Researcher: The target is a bacterial addiction module antidote protein of the HigA family: MEISTSFNPGEILREEFLRPLGLSPGALAKAMGVPRTRVARIAAETTGITADTALRLSKALGTSTQLWLNLQNRFDVETAERAIGKELAKITRVTDTA

The starting nanobody, numbered sequentially along its chain, is: QVQLVESGGALVQPGGSLRLSCAASGFTSSILTVRWYRQAPGKEREWVAGILLSVGSTSYEDSVEGRFTISRDDARNTVYLQMNSLKPEDTAVYYCAALFVTPNDPAYRYWGQGTQVTVSS

Backbone model:
């Protein structure tokens, strides 16, 4: 059984909400009270989701705020792990030296 | 343990119909969306259709709109893909995928094993 666990939050917004709802980035931005370019950039996967954006998405789409924050956190952690994995391997737990 | 099982794939003649099933089991989370994909030999897996279960909104890839319809049976945790007016170019392995969300964990997308649809004279 195949499981996918890493998503750009913009993919989820675009493919799982905007497409099925027939909703343009501009229409969602209007409902959220933000500029069209904010939503368009998130849906294009060029900008992450901030707490401000997550709150607005949750109200406009009827989701929890935590859905968006969890997607963003996982994406950020996995991106960072790819960038600094070798440095992480060098870090020793401070309690291991006591 | 989460499982998705597709069924209903068969050999049919052009113009025929099939109904695929995607049955979900072994989970304690809510399914947010179900999506159908297909993969023809030598091609990349492509999105075919999806449903946002909270409101029942559906969407379809242009080449199947009007011919394919998603429906669901919440009592059985099953989503269906009704495929009408089938064409040889619809020949592919069809996969369902479900996006699960939980309050405490990141979202997960689970994939079924696939079911073969063949449209041939």
């Amino acid at each position: 059984m195949e499981i996918s666990t890493s998503f750009n939050p913009g993919e989820i917004l675009r493919e799982e909400f905007l497409r099925p709802l027939g909703l343009s980035p501009g229409a969602l931005a209007k409902a959220m009270g933000v500029p069209r370019t904010r939503v368009a950039r998130i849906a294009a996967e060029t900008t992450g989701i901030t707490a401000d954006t997550a709150l607005r998405l949750s109200k406009a789409l009827g989701t929890s705020t935590q859905l968006w924050l969890n997607l963003q956190n996982r994406f950020d952690v996995e991106t960072a792990e790819r960038a600094i994995g070798k440095e992480l391997a060098k870090i020793t737990r401070v309690t291991d030296t006591a | 343990q989460v499982q998705l099982v597709e069924s209903g794939g068969a050999l049919v003649q052009p113009g025929g119909s099939l109904r695929l099933s995607c049955a979900a089991s072994g989970f304690t989370s809510s399914i947010l969306t179900v999506r159908w994909y297909r993969q023809a030999p030598g091609k990349e897996r492509e999105w075919v259709a999806g449903i946002l279960l909270s409101v029942g909104s559906t969407s379809y890839e242009d080449s199947v709109e009007g011919r394919f319809t998603i429906s669901r049976d919440d009592a059985r945790n099953t989503v269906y893909l009704q495929m009408n007016s089938l064409k040889p170019e619809d020949t592919a392995v069809y996969y369902c995928a479900a996006l699960f969300v939980t309050p405490n964990d990141p979202a997960y997308r689970y994939w079924g094993q696939g079911t073969q649809v063949t449209v041939s004279s």

Modeller: All structures and binding effects here are computed estimates that experiments would have to confirm.

Researcher: What does A107->L do in the binder's CDR3?

Modeller: Computed binding goes down. The alanine only grazes target F7, T5 and L71. Leucine could in principle offer that largely nonpolar patch more surface, but the mutant cannot be placed reliably, so the cause is unclear. The starting design remains the incumbent, the best design so far.

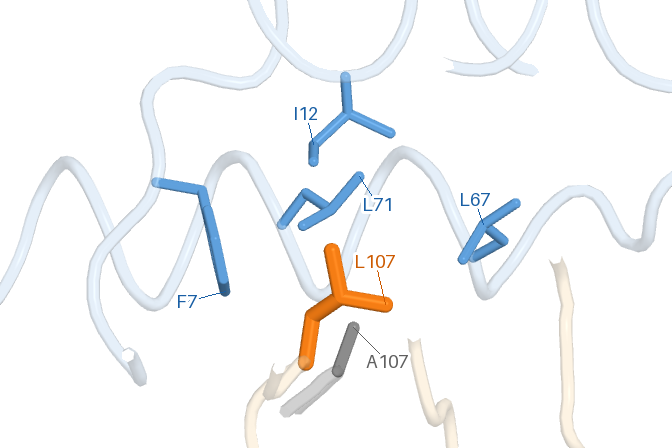
A107->L near target F7, I12, L67 and L71, with the old side chain gray, the new one orange and target residues blue. Each close-up shows one of several predicted models, with close polar atoms joined by dashes; only those that persist from model to model count as bonds in the text.

Researcher: What about L99->N + Y108->R + R109->I, all in CDR3?

Modeller: That comes out far behind in the prediction, with no dependable pose. In the incumbent, L99 rests against target F7 and I12, Y108 covers target I3 and T5, and R109 forms a salt bridge with target E16. Giving up both nonpolar contact and a charge pair probably hurts, though no single swap can be blamed.

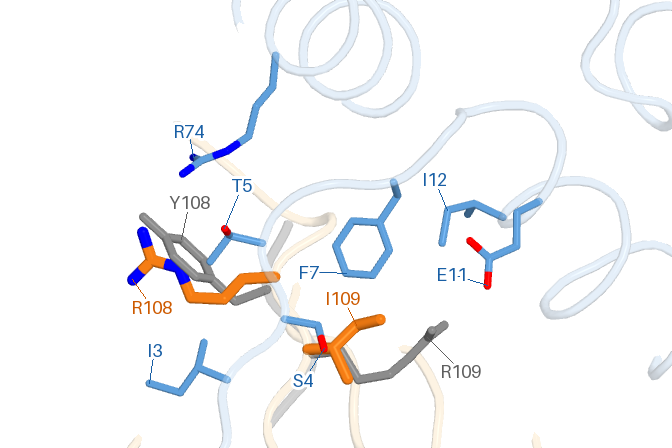
R109->I and Y108->R laid onto the incumbent's pose, near target I3, T5, F7 and E11.

Researcher: And L52->D in CDR2 + D105->G in CDR3?

Modeller: The pair is predicted to destabilize the complex greatly. Binder L52 lies against target F17 and L21, while binder D105 just brushes target N70. A carboxylate would plausibly suit the leucine's oily surroundings poorly, but the mutant's geometry is uncertain and the glycine may contribute.

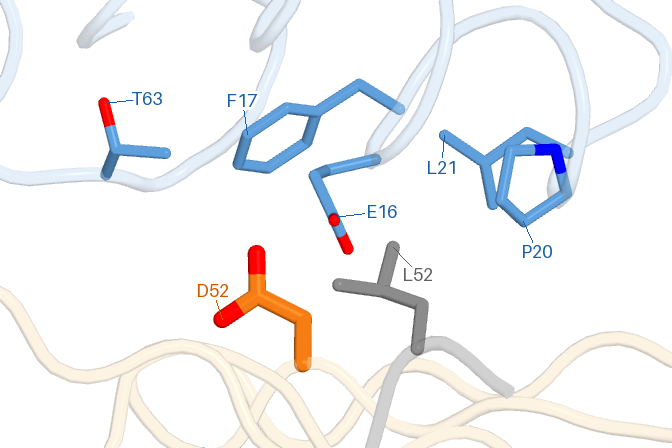
L52->D beside target F17, P20 and L21.

Researcher: How does L52->F + R109->K fare?

Modeller: Computed binding drops sharply, although 52 stays hydrophobic and 109 stays positive. Shape and reach may matter, for leucine against target F17 and L21 or for arginine against target F7 and E16. With two swaps and no trustworthy structure, that is only an inference.

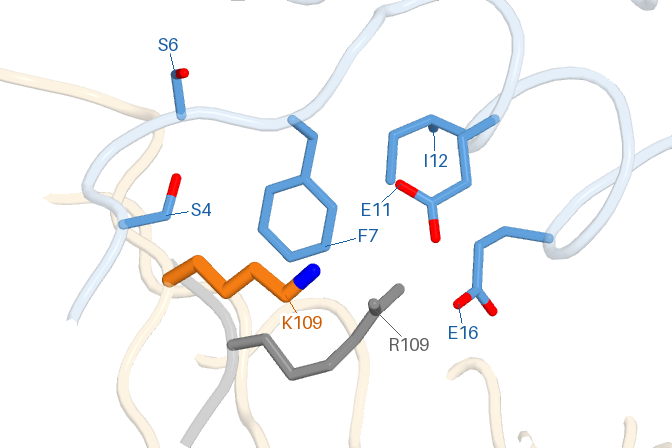
R109->K near target S4, F7, E11 and E16.

Researcher: Take V55->W + A107->F + R109->L.

Modeller: It falls behind in the prediction, and its placement is unresolved. Binder V55, in CDR2, only skims target L21, and binder A107 is also lightly engaged. Leucine at 109 cannot keep the salt bridge to target E16, a possible cost that cannot be separated from the effects of the new rings.

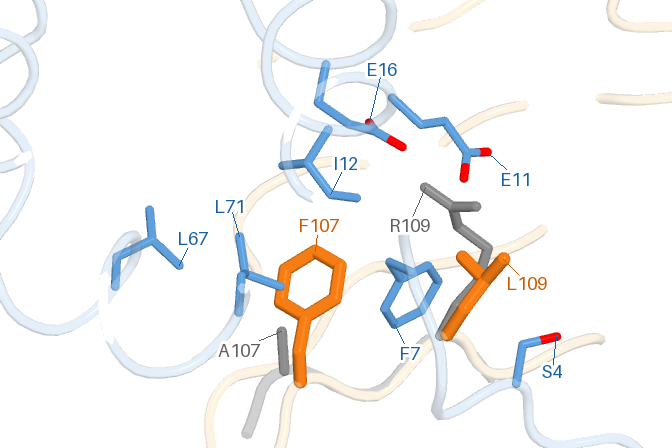
R109->L and A107->F laid onto the incumbent's pose, near target F7, E16, L67 and L71.

Researcher: What happens with S57->A in CDR2?

Modeller: Computed binding goes up, and this mutant becomes the incumbent. Both side chains sit against target P20 and L21. Since those partners are nonpolar, dropping the hydroxyl while staying small probably gives a better chemical match.

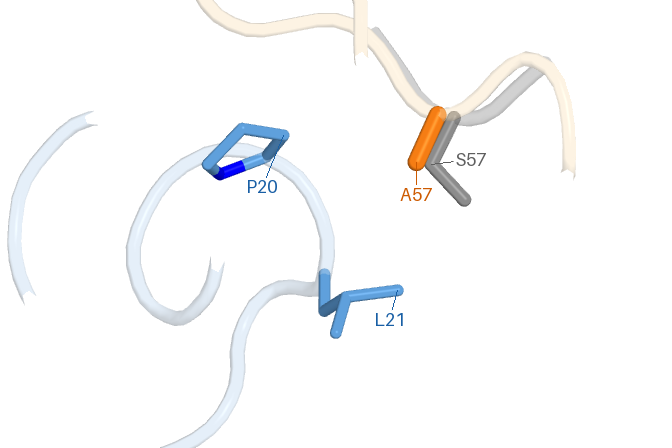
S57->A beside target P20 and L21.

Researcher: From there, what does T33->N + A57->W do?

Modeller: It is predicted to destabilize the complex severely, and no reliable arrangement emerges. Binder T33, in CDR1, touches target E16 and hydrogen bonds to it. Asparagine may disturb that bond, or tryptophan may be too bulky where alanine meets target P20 and L21.

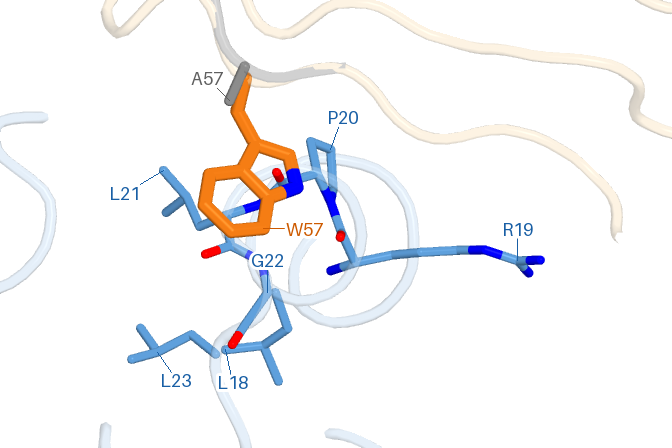
A57->W laid onto the incumbent's pose, near target R19, P20 and L21.

Researcher: And S30->G in CDR1 + N104->G + P106->L in CDR3?

Modeller: This comes out far ahead in the prediction, and all three swaps carry forward. Position 30 has no lasting target contact either way. Binder N104 also lacks one, whereas G104 hydrogen bonds to target N70 through its backbone. Binder L106 settles against that same asparagine, which proline hardly reaches. Elsewhere, binder R35 shifts its packing from target E16 to E15, and binder L99 gains contact with E16. Adding glycine and removing proline may let CDR3 fit the helix better, but the credit belongs to the set.

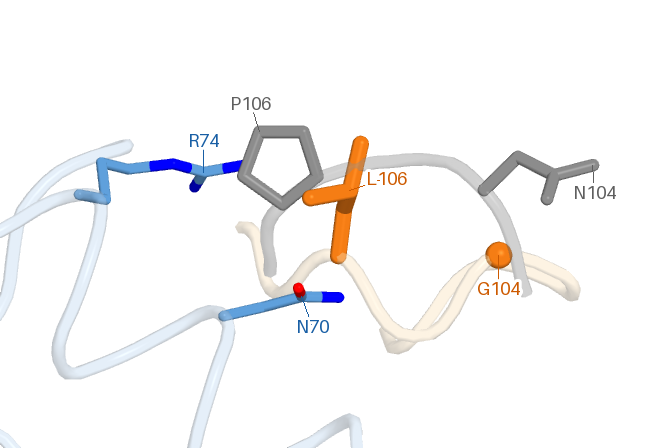
P106->L and N104->G near target N70 and R74.

Researcher: What about T33->R + L52->N?

Modeller: Computed binding goes down steeply. The incumbent's T33 hydrogen bonds to target E16, and its L52 nestles among target F17, P20 and L21. The mutant's contacts are uncertain, but arginine may be too long despite its complementary charge, and asparagine too polar for that patch.

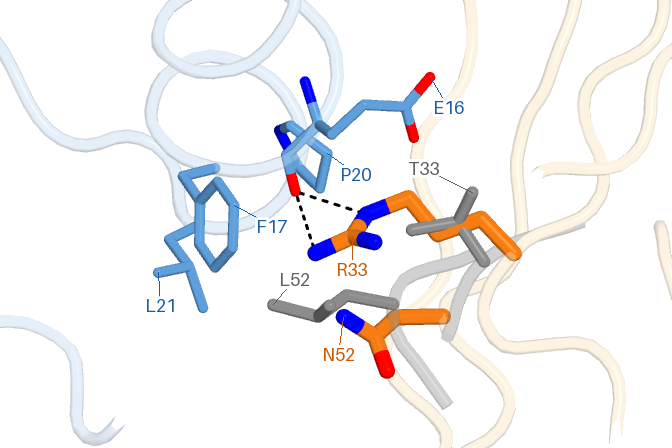
T33->R and L52->N near target E16, F17, P20 and L21.

Researcher: How about L99->F + D105->T?

Modeller: It lands far behind in the prediction. Phenylalanine keeps leucine's target partners, F7, I12 and E16. Threonine adds a hydrogen bond to target N70 but loses aspartate's bond to target S64. Binder L32 also leaves target F17, and the hydrogen bonds from binder G104 to target N70 and binder R35 to the target E15 backbone disappear. Those scattered losses suggest the nanobody sits less well overall.

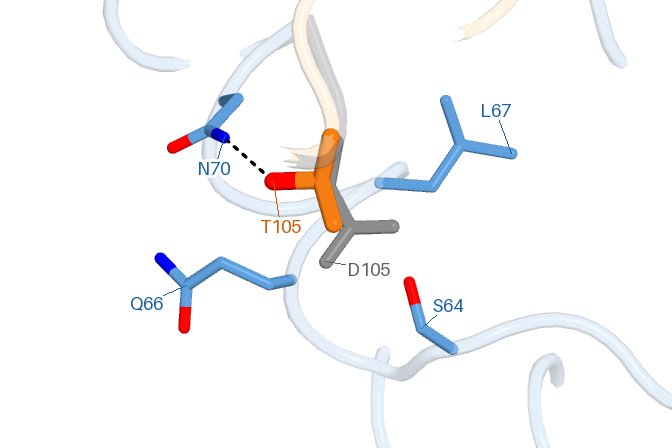
D105->T near target S64, Q66, L67 and N70.

Researcher: What does R35->N in CDR1 + S59->A in CDR2 give?

Modeller: It is predicted to stabilize the complex and takes over as the incumbent. Binder R35 forms salt bridges with target E15 and E16 but lies close to the positive target R19. Asparagine makes a neutral hydrogen bond to E16 instead. Binder A59 keeps serine's contact with target R19 and loses P20, while framework R45 loses its salt bridge to target E2. Relief of charge repulsion may outweigh those losses, although this mutant alone cannot separate the swaps.

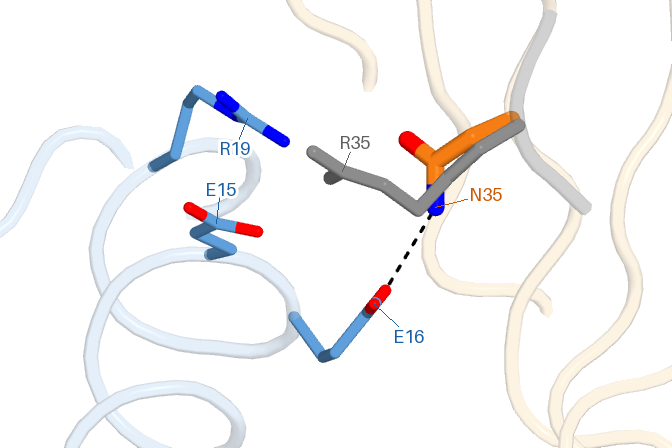
R35->N near target E15, E16 and R19.

Researcher: Consider A57->Y + L106->E + A107->M.

Modeller: Computed binding falls a long way. Methionine reaches target F7, I12, L67 and L71, but the backbone bond from binder A107 to target R74 is gone. Glutamate gives up leucine's contact with target N70 and scarcely meets R74. Tyrosine keeps target L21 but loses P20, as does binder L52. The new hydrophobic contact apparently cannot make up for the rest.

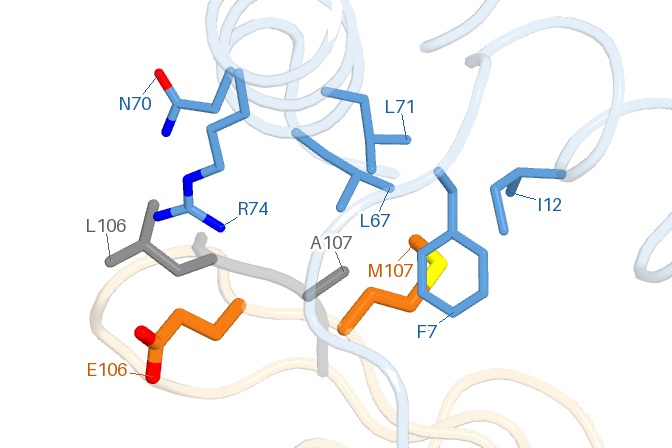
A107->M and L106->E near target F7, I12, L67, N70, L71 and R74.

Researcher: And L32->I in CDR1?

Modeller: It comes out about level in the prediction, so L32 stays. Both isomers lean on target F17, which suggests this contact tolerates either branching pattern.

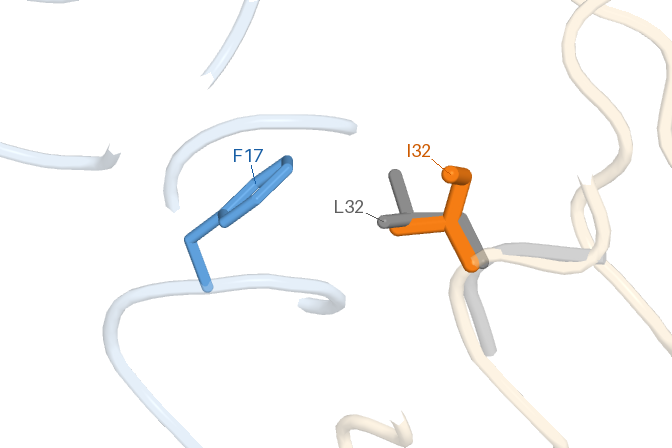
L32->I beside target F17.

Researcher: What about L52->H + A59->W + D105->Q?

Modeller: Together they are predicted to destabilize the complex strongly. Glutamine preserves aspartate's contacts with target S64, Q66 and N70, and tryptophan touches target P20 as well as R19. Histidine, however, loses target F17 and L21, keeping only P20. Binder N35 also loses its bond to target E16, and binder A57 parts from target L21. Poorer hydrophobic coverage is a plausible contributor.

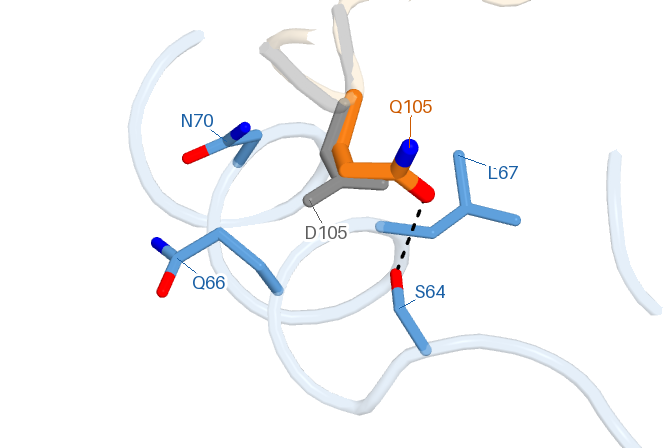
D105->Q near target S64, Q66, L67 and N70.

Researcher: What does L52->H do by itself?

Modeller: Computed binding goes down. Of leucine's target partners F17, P20 and L21, histidine here retains only L21. Binder A57 and A59 lose target P20 and R19, respectively, and new hydrogen bonds from binder N35 and Y37 to target E15 do not compensate. A flat, polar ring seems to fit this patch less well than leucine.

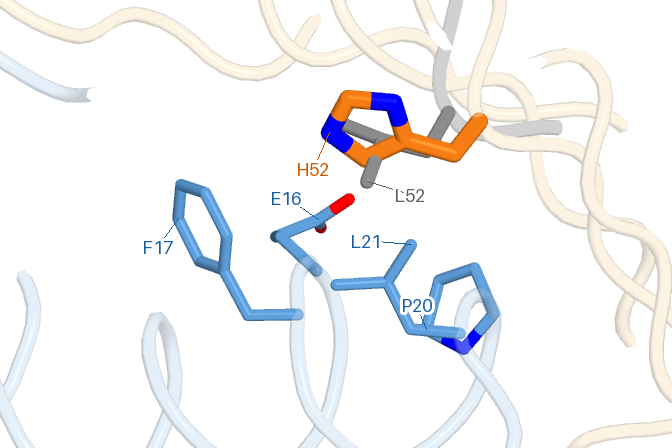
L52->H near target E16, F17, P20 and L21.

Researcher: How does A57->S + Y108->E compare?

Modeller: Computed binding is about unchanged, and the incumbent stays. Serine keeps target L21 but loses P20. Glutamate gives up tyrosine's packing against target I3 and T5 and its hydrogen bond to target R74, leaving only glancing contacts. The contacts do not explain why this costs so little.

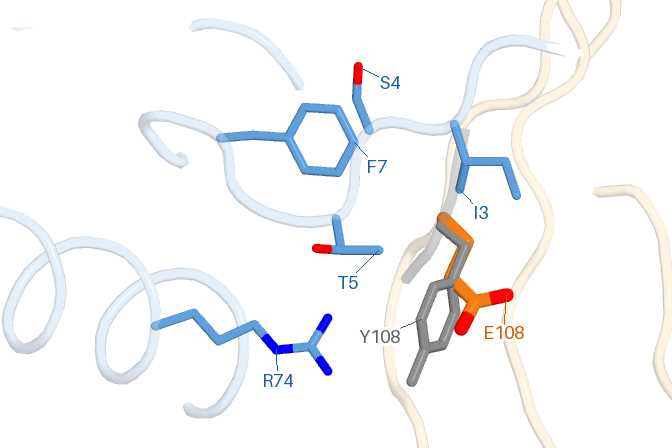
Y108->E near target I3, S4, T5, F7 and R74.

Researcher: And A59->S alone?

Modeller: The prediction is roughly a tie, so A59 is kept. Either residue touches target R19. Because restoring serine makes little difference, the earlier gain from R35->N + S59->A probably comes from the asparagine.

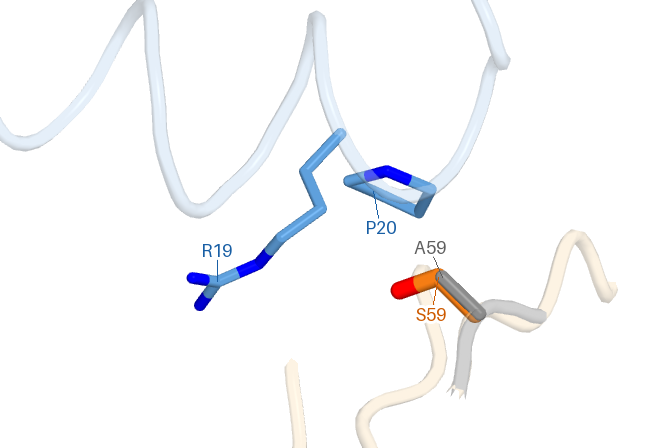
A59->S beside target R19 and P20.

Researcher: What happens with R109->V?

Modeller: It comes out far behind in the prediction. Valine keeps the backbone hydrogen bond with target S4 and the contact with target F7, but it cannot form arginine's salt bridges to target E11 and E16. Binder L32, A57 and A59 also lose contacts, though A59 picks up target P20. The missing charge pairs are the likeliest cause.

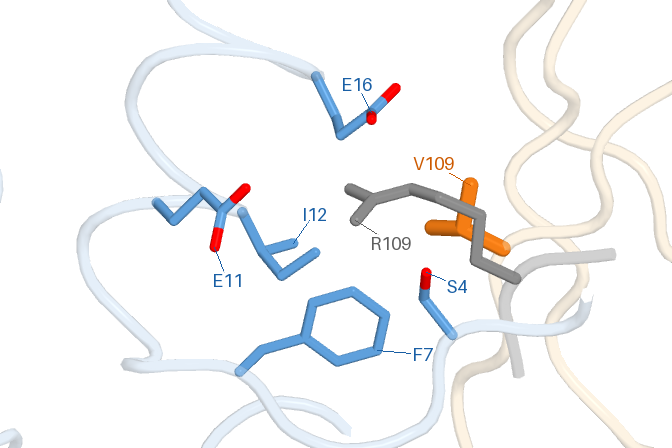
R109->V near target S4, F7, E11 and E16.

Researcher: Which design is best overall?

Modeller: The one carrying S30->G + R35->N + S57->A + S59->A + N104->G + P106->L. It comes out far ahead of the start in the prediction, with a confidently modelled interface. Its sequence is: QVQLVESGGALVQPGGSLRLSCAASGFTSGILTVNWYRQAPGKEREWVAGILLSVGATAYEDSVEGRFTISRDDARNTVYLQMNSLKPEDTAVYYCAALFVTPGDLAYRYWGQGTQVTVSS

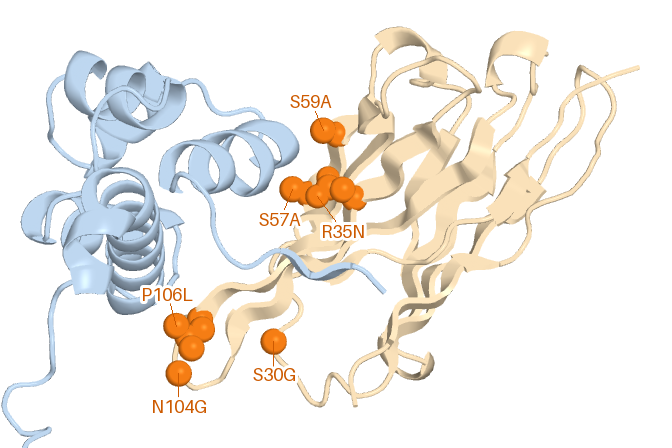
The whole final complex, with the target pale blue, the binder pale orange and the side chains that differ from the start as orange spheres.

Researcher: So what does this target want from a binder?

Modeller: The predictions favor arginine at binder 109, pairing with target E11 and E16, supported by small, neutral hydrogen bond donors at binder 33 and 35. Positive charge appears useful at 109 but less so at 35, close to target R19.

They also favor aliphatic side chains on the nonpolar patches. Binder L52 covers target F17, P20 and L21, helped by alanine at 57 and either leucine or isoleucine at 32, while binder L99 covers target F7 and I12. In the favored CDR3, G104, D105 and L106 gather around target N70. Binder R109 and W111 pair backbone to backbone with target S4 and E2, along the strand near the target's N terminus.

Binder 59 accepts alanine or serine, and 108 may be tolerant too. The clearest things to avoid, each predicted to weaken binding alone, are valine at 109, histidine at 52 and leucine at 107. Every other replacement at those positions also falls behind, as do large rings at 57 or 99, but only in combinations, so those warnings are less certain.